Our target is a nuclear transport factor 2 family protein from Hyphomicrobiales.

Here is its sequence: MPDLSKRSTAEVLADHLRCRIAGEVEQDIERNYAPDVVVMTAKGMKKGHAAVRDFAKMLVGHVPPGYEFPMKLIEGPFAFIEWRAREPGRSVEDGADSFVVQDGKIVFQSIHYSLQETMPG

The site is one face of a helix, with neighbouring loops and strands. We approach it with this 79-residue minibinder: GRVRLDVYARQTGDLVVVVAVDQDTYDVYAFNVPREEVPRLPFAEAVLAALRDGGSAEVEFDSPEDHARAFAEARRLRR

Predicted structure:
């Protein structure tokens, strides 16, 4: 197993996004999230891998798979992305996440997005 | 300068999810293409290798312009 603790913030973020886009939620959690991670959303704050799994399951059911990343900022342990996800009939145009990475793992993540549904075609 | 990507691929039904990660910037690119369109991708060999072997396959472009052109073509094939 490669030593994941030595990864930079940029490496962790890219692997997280790769896993999430590929639908590899358990791999993402094991590789990229600290066991005591704090996740904050408009619905409140939760901690731990179980929280990450619950939010990921919700997102897979609600967020379309066509991701784009119009902005990425990295500064030391801090990362920020803007993201969009689109398919016919529904989209996210306003996705934004912030991350803190320590020892090759995400220890904090905030997530904001609004799902918009439109009439297909 | 040269652009080097790690390409990952996974088939779900009749679609292939393609993810590319830039080895230097760690920018992430993704799109879904119908399986029958994969041979038409400018980097089809890497996608097919990743599907066959699991893990990633490396792709290299001589310039950012070549990379951008290839990905514009790839996006035209997406579903």
């Amino acid at each position: 197993m490669p030593d994941l603790s030595k990864r930079s913030t940029a490496e962790v973020l890219a692997d997280h996004l790769r896993c999430r886009i590929a639908g590899e939620v358990e791999q993402d959690i094991e590789r990229n999230y600290a066991p005591d991670v704090v996740v904050m959303t408009a619905k409140g704050m939760k901690k731990g891998h179980a929280a990450v799994r619950d939010f990921a399951k919700m997102l897979v059911g609600h967020v379309p798979p066509g991701y784009e990343f119009p902005m990425k900022l990295i500064e030391g342990p801090f990362a920020f992305i803007e993201w969009r996800a689109r398919e016919p009939g529904r989209s996210v145009e306003d996705g934004a996440d912030s991350f803190v990475v320590q020892d090759g793992k995400i220890v904090f993540q905030s997530i904001h997005y609004s799902l918009q549904e439109t009439m297909p075609g | 300068g040269r652009v080097r990507l790690d390409v990952y691929a996974r088939q779900t039904g009749d679609l292939v999810v393609v993810v590319a990660v830039d080895q230097d910037t760690y920018d992430v690119y993704a799109f879904n293409v119908p399986r029958e369109e994969v041979p038409r991708l400018p980097f089809a060999e890497a996608v097919l290798a990743a599907l066959r072997d699991g893990g990633s396959a490396e792709v290299e472009f001589d310039s950012p312009e070549d990379h951008a052109r290839a990905f514009a073509e790839a996006r035209r094939l997406r579903r």

The binder's fourth strand supplies much of the interface. Its Tyr26 rests against the target's Ala10, Glu11 and Ala14, Val28 meets Ala14, Leu17 and Phe69, and Ala30 meets Ile21. Target Lys72 forms a salt bridge with binder Asp27 and hydrogen bonds with the backbone of Thr25 and Tyr26.

Every structure and outcome here is computed, and none is measured at the bench. We compare each mutant with the baseline, the best design so far, and carry its mutations forward only if it does better.

## Mutant 1

Checked computationally, Tyr8→Glu + Arg10→Glu + Ala30→Ile + Arg78→Lys looks like a large downgrade. In the baseline, binder Tyr8 leans on target Arg18, Arg10 hydrogen-bonds to the backbone of target Ala22, and Arg78 pairs with target Glu68. The mutant cannot be placed reliably, so we cannot separate the charge changes from the added bulk beside target Ile21.

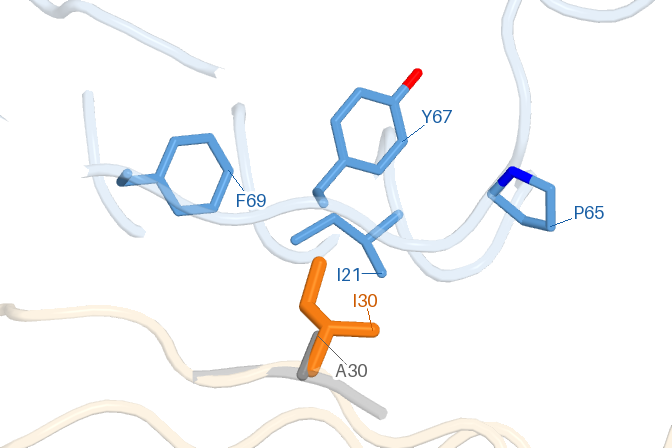
Ala30→Ile is overlaid on the baseline pose, with the old side chain gray, the new one orange, and target Ile21, Pro65, Tyr67 and Phe69 blue. Dashes in these pictures mark polar contacts in a single prediction; the text follows the consensus of the predictions, so the two can differ.

## Mutant 2

With Glu37→Asp, predicted binding is essentially unaffected. This position in the binder's first helix makes no lasting contact with the target before or after, and the charge is preserved. We keep Glu37.

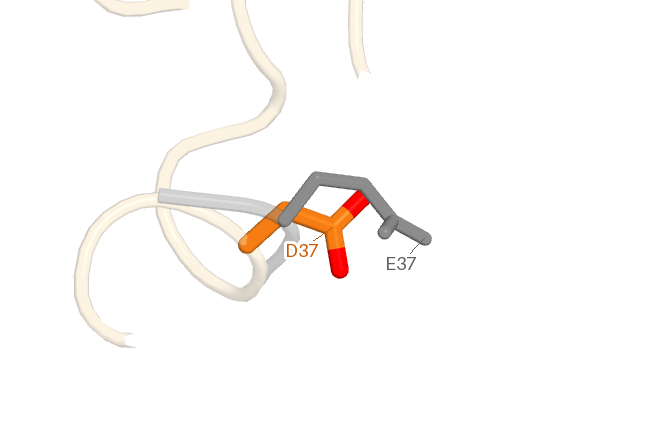
Glu37→Asp is shown with no target residue near enough to draw.

## Mutant 3

With Tyr26→Glu in place, the binder is expected to bind far worse. No convincing complex emerges. Replacing the ring that covers target Ala10, Glu11 and Ala14 plausibly costs packing and brings two acids together.

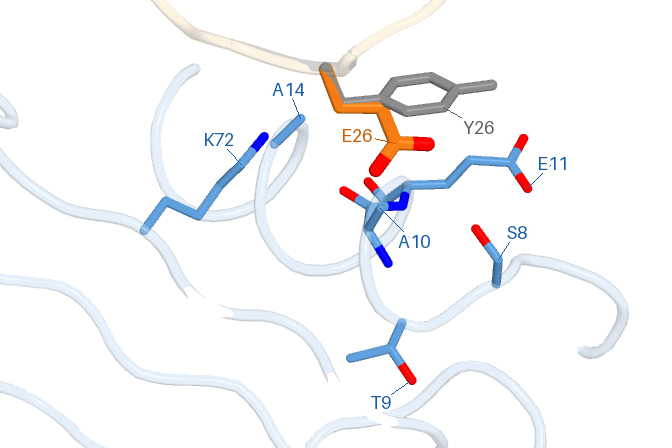
Tyr26→Glu is overlaid on the baseline pose near target Ala10, Glu11, Ala14 and Lys72.

## Mutant 4

Tyr8→Phe + Val19→Ala + Asp27→Ser + Ala30→Arg seems highly unfavorable to predicted binding. Val19, on the binder's third strand, normally sits against target Arg18 and Ile21. Trimming it, giving up the Asp27 salt bridge or crowding position 30 could each hurt, but the mutant's placement is too uncertain to tell.

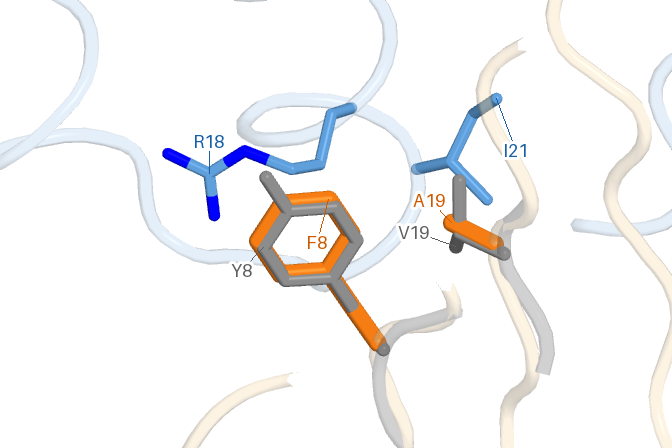
Tyr8→Phe + Val19→Ala is overlaid on the baseline pose beside target Arg18 and Ile21.

## Mutant 5

The computed outcome for Ala30→Leu is a large loss against the baseline. This one change leaves the binder without a well-defined pose. Leucine is hydrophobic, like target Ile21, so the likely problem is size: a methyl group fits where a longer, branched chain may not.

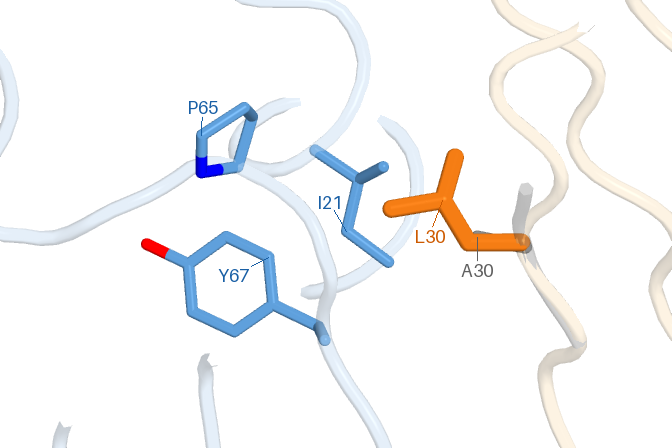
Ala30→Leu is overlaid on the baseline pose near target Ile21, Pro65 and Tyr67.

## Mutant 6

In the calculations, Tyr26→Arg looks like a steep step down. A positive charge might seem to suit target Glu11, yet no dependable arrangement appears. Perhaps a flexible, charged chain cannot replace a flat ring over target Ala10 and Ala14.

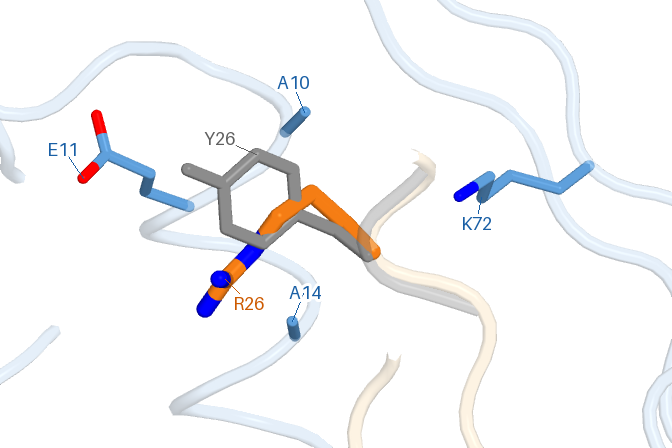
Tyr26→Arg is overlaid on the baseline pose beside target Ala10, Glu11, Ala14 and Lys72.

## Mutant 7

As for Tyr8→Ser + Val17→Ile + Val19→Leu + Arg78→Phe, predicted binding suffers. The binder's two valines grow near target Ile21, while the ring against target Arg18 and the charge facing target Glu68 disappear. Without a trustworthy pose, the cause stays open.

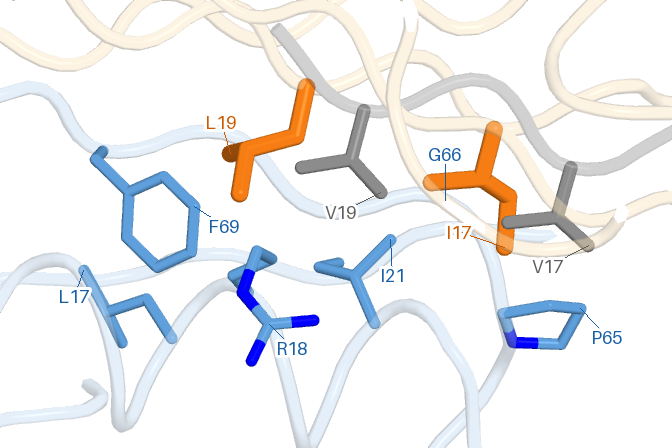
Val17→Ile + Val19→Leu is shown with target Leu17, Arg18, Ile21, Pro65 and Phe69.

## Mutant 8

Carrying Tyr8→Arg + Val21→Phe + Asp27→Thr + Ala30→Gly, the design is predicted to bind much worse. Its new contacts are unresolved. The mutations put a positive charge by target Arg18, enlarge a valine that only grazes target Ala14 and Arg18, and remove partners of target Lys72 and Ile21. Any of these could matter.

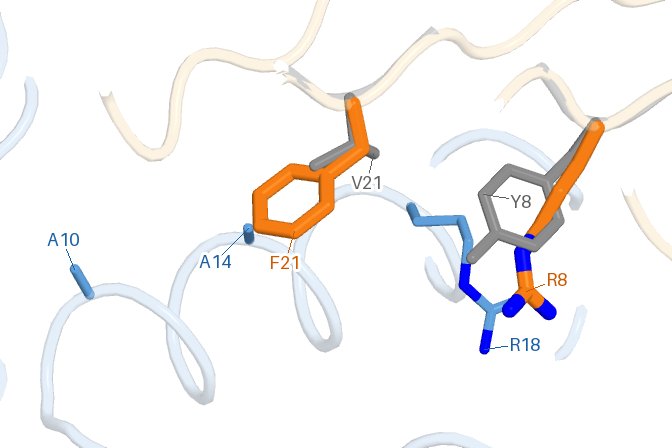
Tyr8→Arg + Val21→Phe is overlaid on the baseline pose near target Ala10, Ala14 and Arg18.

## Mutant 9

Asp27→Gln appears strongly unfavorable to modelled binding. Glutamine can hydrogen-bond, but it is longer and uncharged, so it cannot keep the salt bridge with target Lys72. The pose becomes uncertain, suggesting that this charge pair helps anchor the strand.

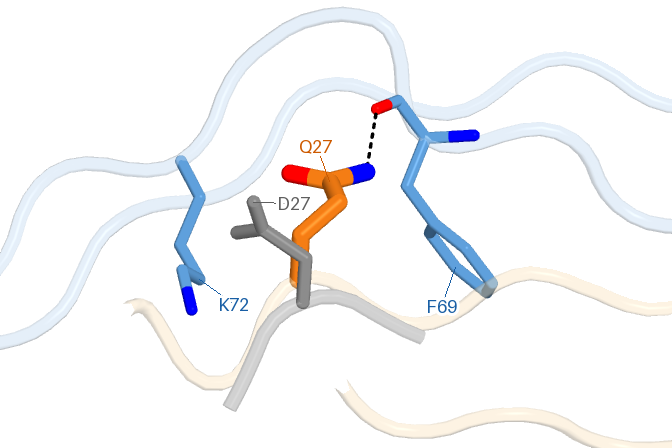
Asp27→Gln is shown with target Phe69 and Lys72.

## Mutant 10

For Tyr26→Asn, the predicted result is a heavy loss. The binder has no clear seat on the target. Small, polar asparagine probably covers target Ala10, Glu11 and Ala14 poorly, and since it is neutral, charge alone cannot explain the losses at this position.

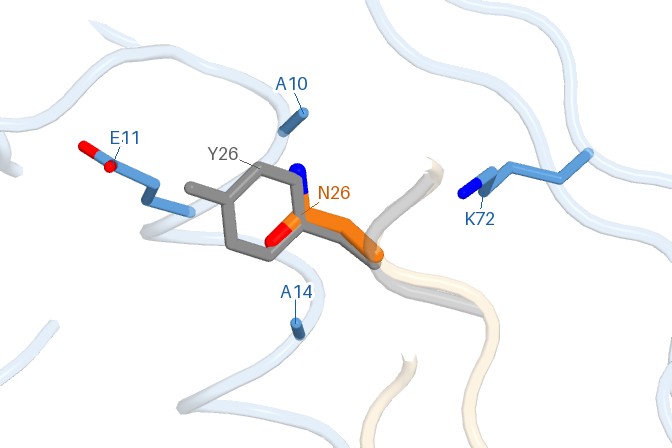
Tyr26→Asn is shown with target Ala10, Glu11, Ala14 and Lys72.

## Mutant 11

When modelled, Tyr8→Leu + Arg10→Gln + Val19→Ala + Arg78→His looks like a major downgrade. These binder positions face target Arg18, Ile21, Ala22 and Glu68 in the baseline. With all altered at once and no reliable complex, we cannot single one out.

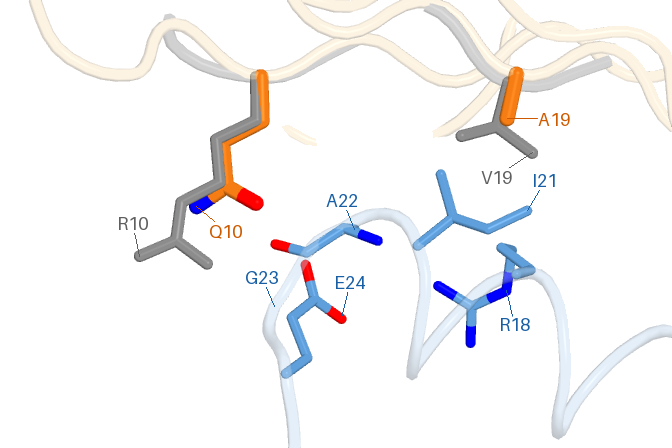
Arg10→Gln + Val19→Ala is overlaid on the baseline pose near target Arg18, Ile21, Ala22, Gly23 and Glu24.

## Mutant 12

With Val17→Met, computed binding falls sharply. The valine, on the binder's third strand, only brushes target Ile21, yet replacing it unsettles the pose. That light contact does not explain the result, though methionine may be too long for the space.

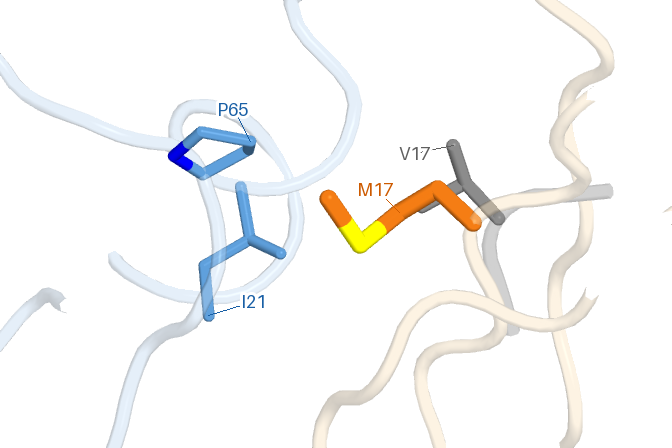
Val17→Met is shown with target Ile21 and Pro65.

## Mutant 13

Given Arg10→His + Tyr26→Pro + Asp27→Asn + Ala30→Glu, the binder is expected to hold the target far more weakly. No credible pose remains. Proline lacks a backbone amide hydrogen and could disturb the bonding to target Lys72, but the lost salt bridge, the shortened position 10 and an acid beside target Ile21 are also suspects.

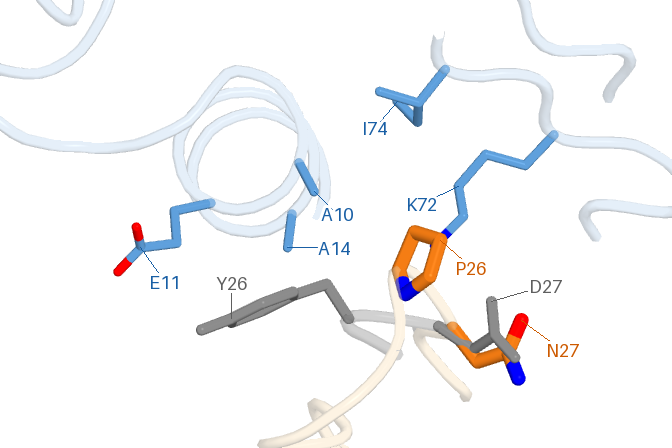
Tyr26→Pro + Asp27→Asn is overlaid on the baseline pose near target Ala10, Glu11, Ala14 and Lys72.

## Mutant 14

Leu15→Glu + Tyr26→His + Asn32→Val + Glu73→Asp seems favorable to predicted binding, and all four mutations enter the baseline. His26 keeps a ring against target Ala10 and Glu11, though the Ala14 contact and the backbone hydrogen bond to Lys72 go. Val32 nestles against target Pro65, which asparagine hardly reaches. Binder Val17 and Val21 also settle onto target Ile21 and Arg18, respectively, while positions 15 and 73 still make no consistent contact. Broader nonpolar packing may explain the gain, but no single mutation can take the credit.

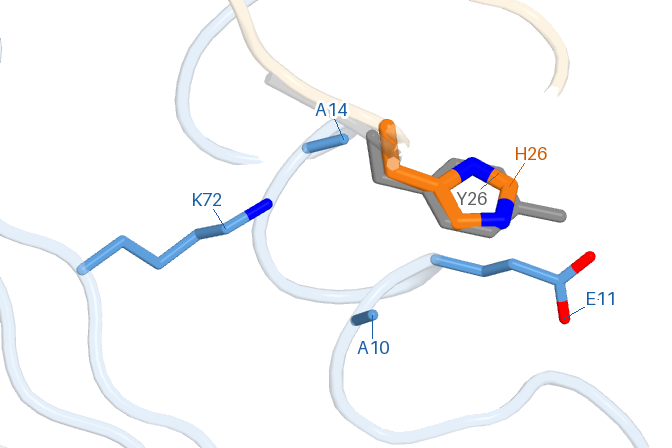
Tyr26→His is shown with target Ala10, Glu11, Ala14 and Lys72.

## Mutant 15

Against this new baseline, the computed outcome for Asp27→Trp is a large loss. A bulky, neutral ring replaces the acid paired with target Lys72, and the binder's position becomes ill-defined. As with glutamine, the missing charge is a likely cause.

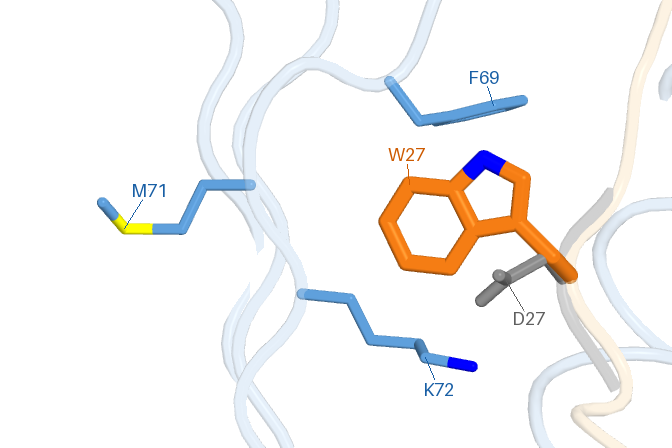
Asp27→Trp is overlaid on the baseline pose beside target Phe69, Met71 and Lys72.

## Mutant 16

Checked computationally, Val19→Pro looks like a large upgrade, and we carry it forward. Proline touches the same target residues as valine, Arg18 and Ile21. Elsewhere, binder Arg10 moves its hydrogen bond from the backbone of target Ala22 to that of Gly23 and now lies against Glu24, while binder Arg78 loses its salt bridge with target Glu68. Proline often disrupts strands, but here its compact, rigid ring may adjust how the sheet meets the helix. The contacts alone do not account for so large a gain.

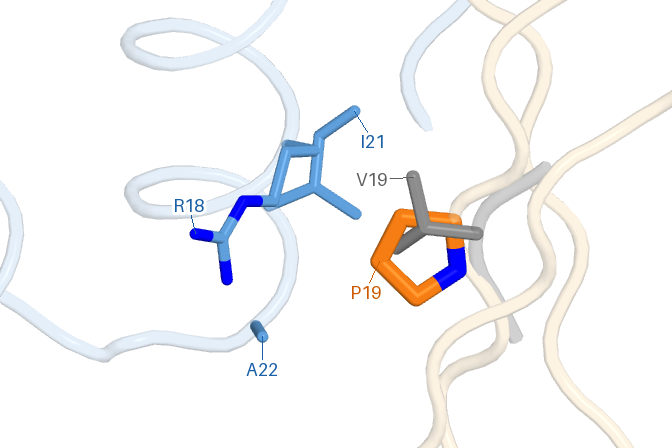
Val19→Pro is shown with target Arg18, Ile21 and Ala22.

## Mutant 17

As for Arg10→Val + Val21→Ala + Val32→Glu + Arg78→Lys, predicted binding suffers badly. The binder cannot be positioned with confidence. Its Arg78 is by now marginal to the interface, so likelier causes are the shorter reach toward target Gly23, less packing on target Arg18, or a charge against target Pro65.

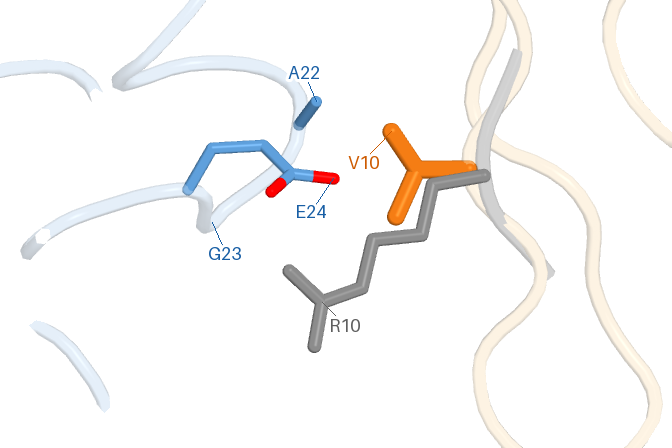
Arg10→Val is overlaid on the baseline pose near target Ala22, Gly23 and Glu24.

## Mutant 18

With His26→Met in place, the design is expected to bind worse, so histidine stays. Methionine keeps contact with target Ala10 and Glu11 and adds Ala14. However, binder Arg10 loses its packing against target Ala22, and Val32 comes away from target Pro65. A local change may be shifting the whole binder.

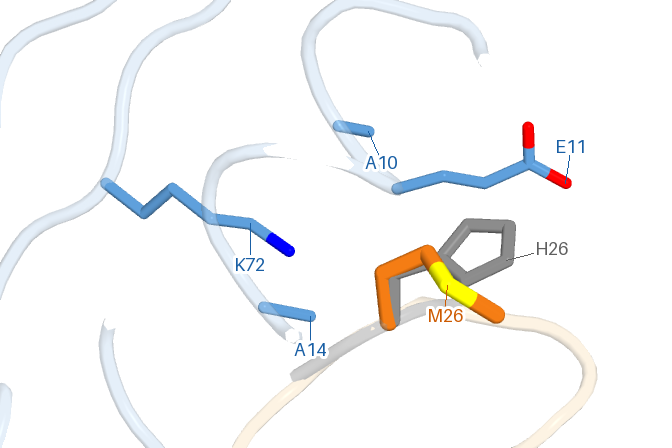
His26→Met is shown with target Ala10, Glu11, Ala14 and Lys72.

## What this target wants

The best design carries Leu15→Glu + Val19→Pro + Tyr26→His + Asn32→Val + Glu73→Asp. Its interface is modelled with confidence, and it is predicted to bind far better than the start.

Here is its sequence: GRVRLDVYARQTGDEVVVPAVDQDTHDVYAFVVPREEVPRLPFAEAVLAALRDGGSAEVEFDSPEDHARAFADARRLRR

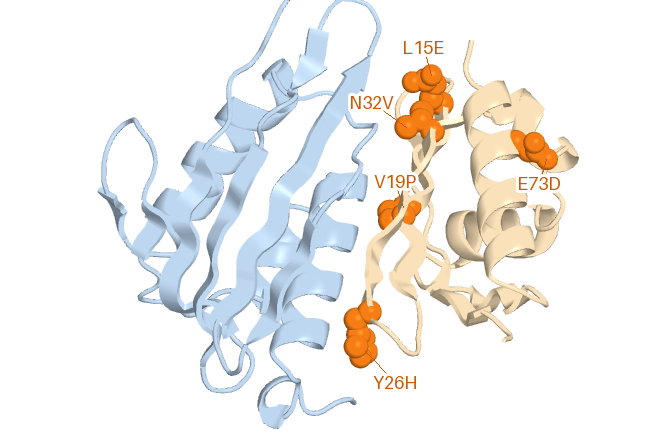
The final complex shows the target in pale blue and the binder in pale orange, with side chains that differ from the start as orange spheres.

The predictions favor a sheet of compact, nonpolar side chains. Binder Val17, Pro19, Val21 and Ala30 cover target Arg18 and Ile21, Val28 meets Ala14, Leu17 and Phe69, and Val32 meets Pro65. Of these, only Pro19 has a gain isolated to it, and Val28 is never varied.

Around that patch, they favor an aspartate at binder position 27 for target Lys72, and an aromatic ring, histidine or tyrosine, at 26 over target Ala10 and Glu11. The best design also keeps Thr25's backbone bond to target Lys72 and Arg10's reach to the target's Ala22–Glu24 stretch, though neither is tested alone.

They argue against longer side chains such as methionine at binder position 17 or leucine at 30, against removing the charge at 27, and against glutamate, arginine, asparagine or, less severely, methionine at 26.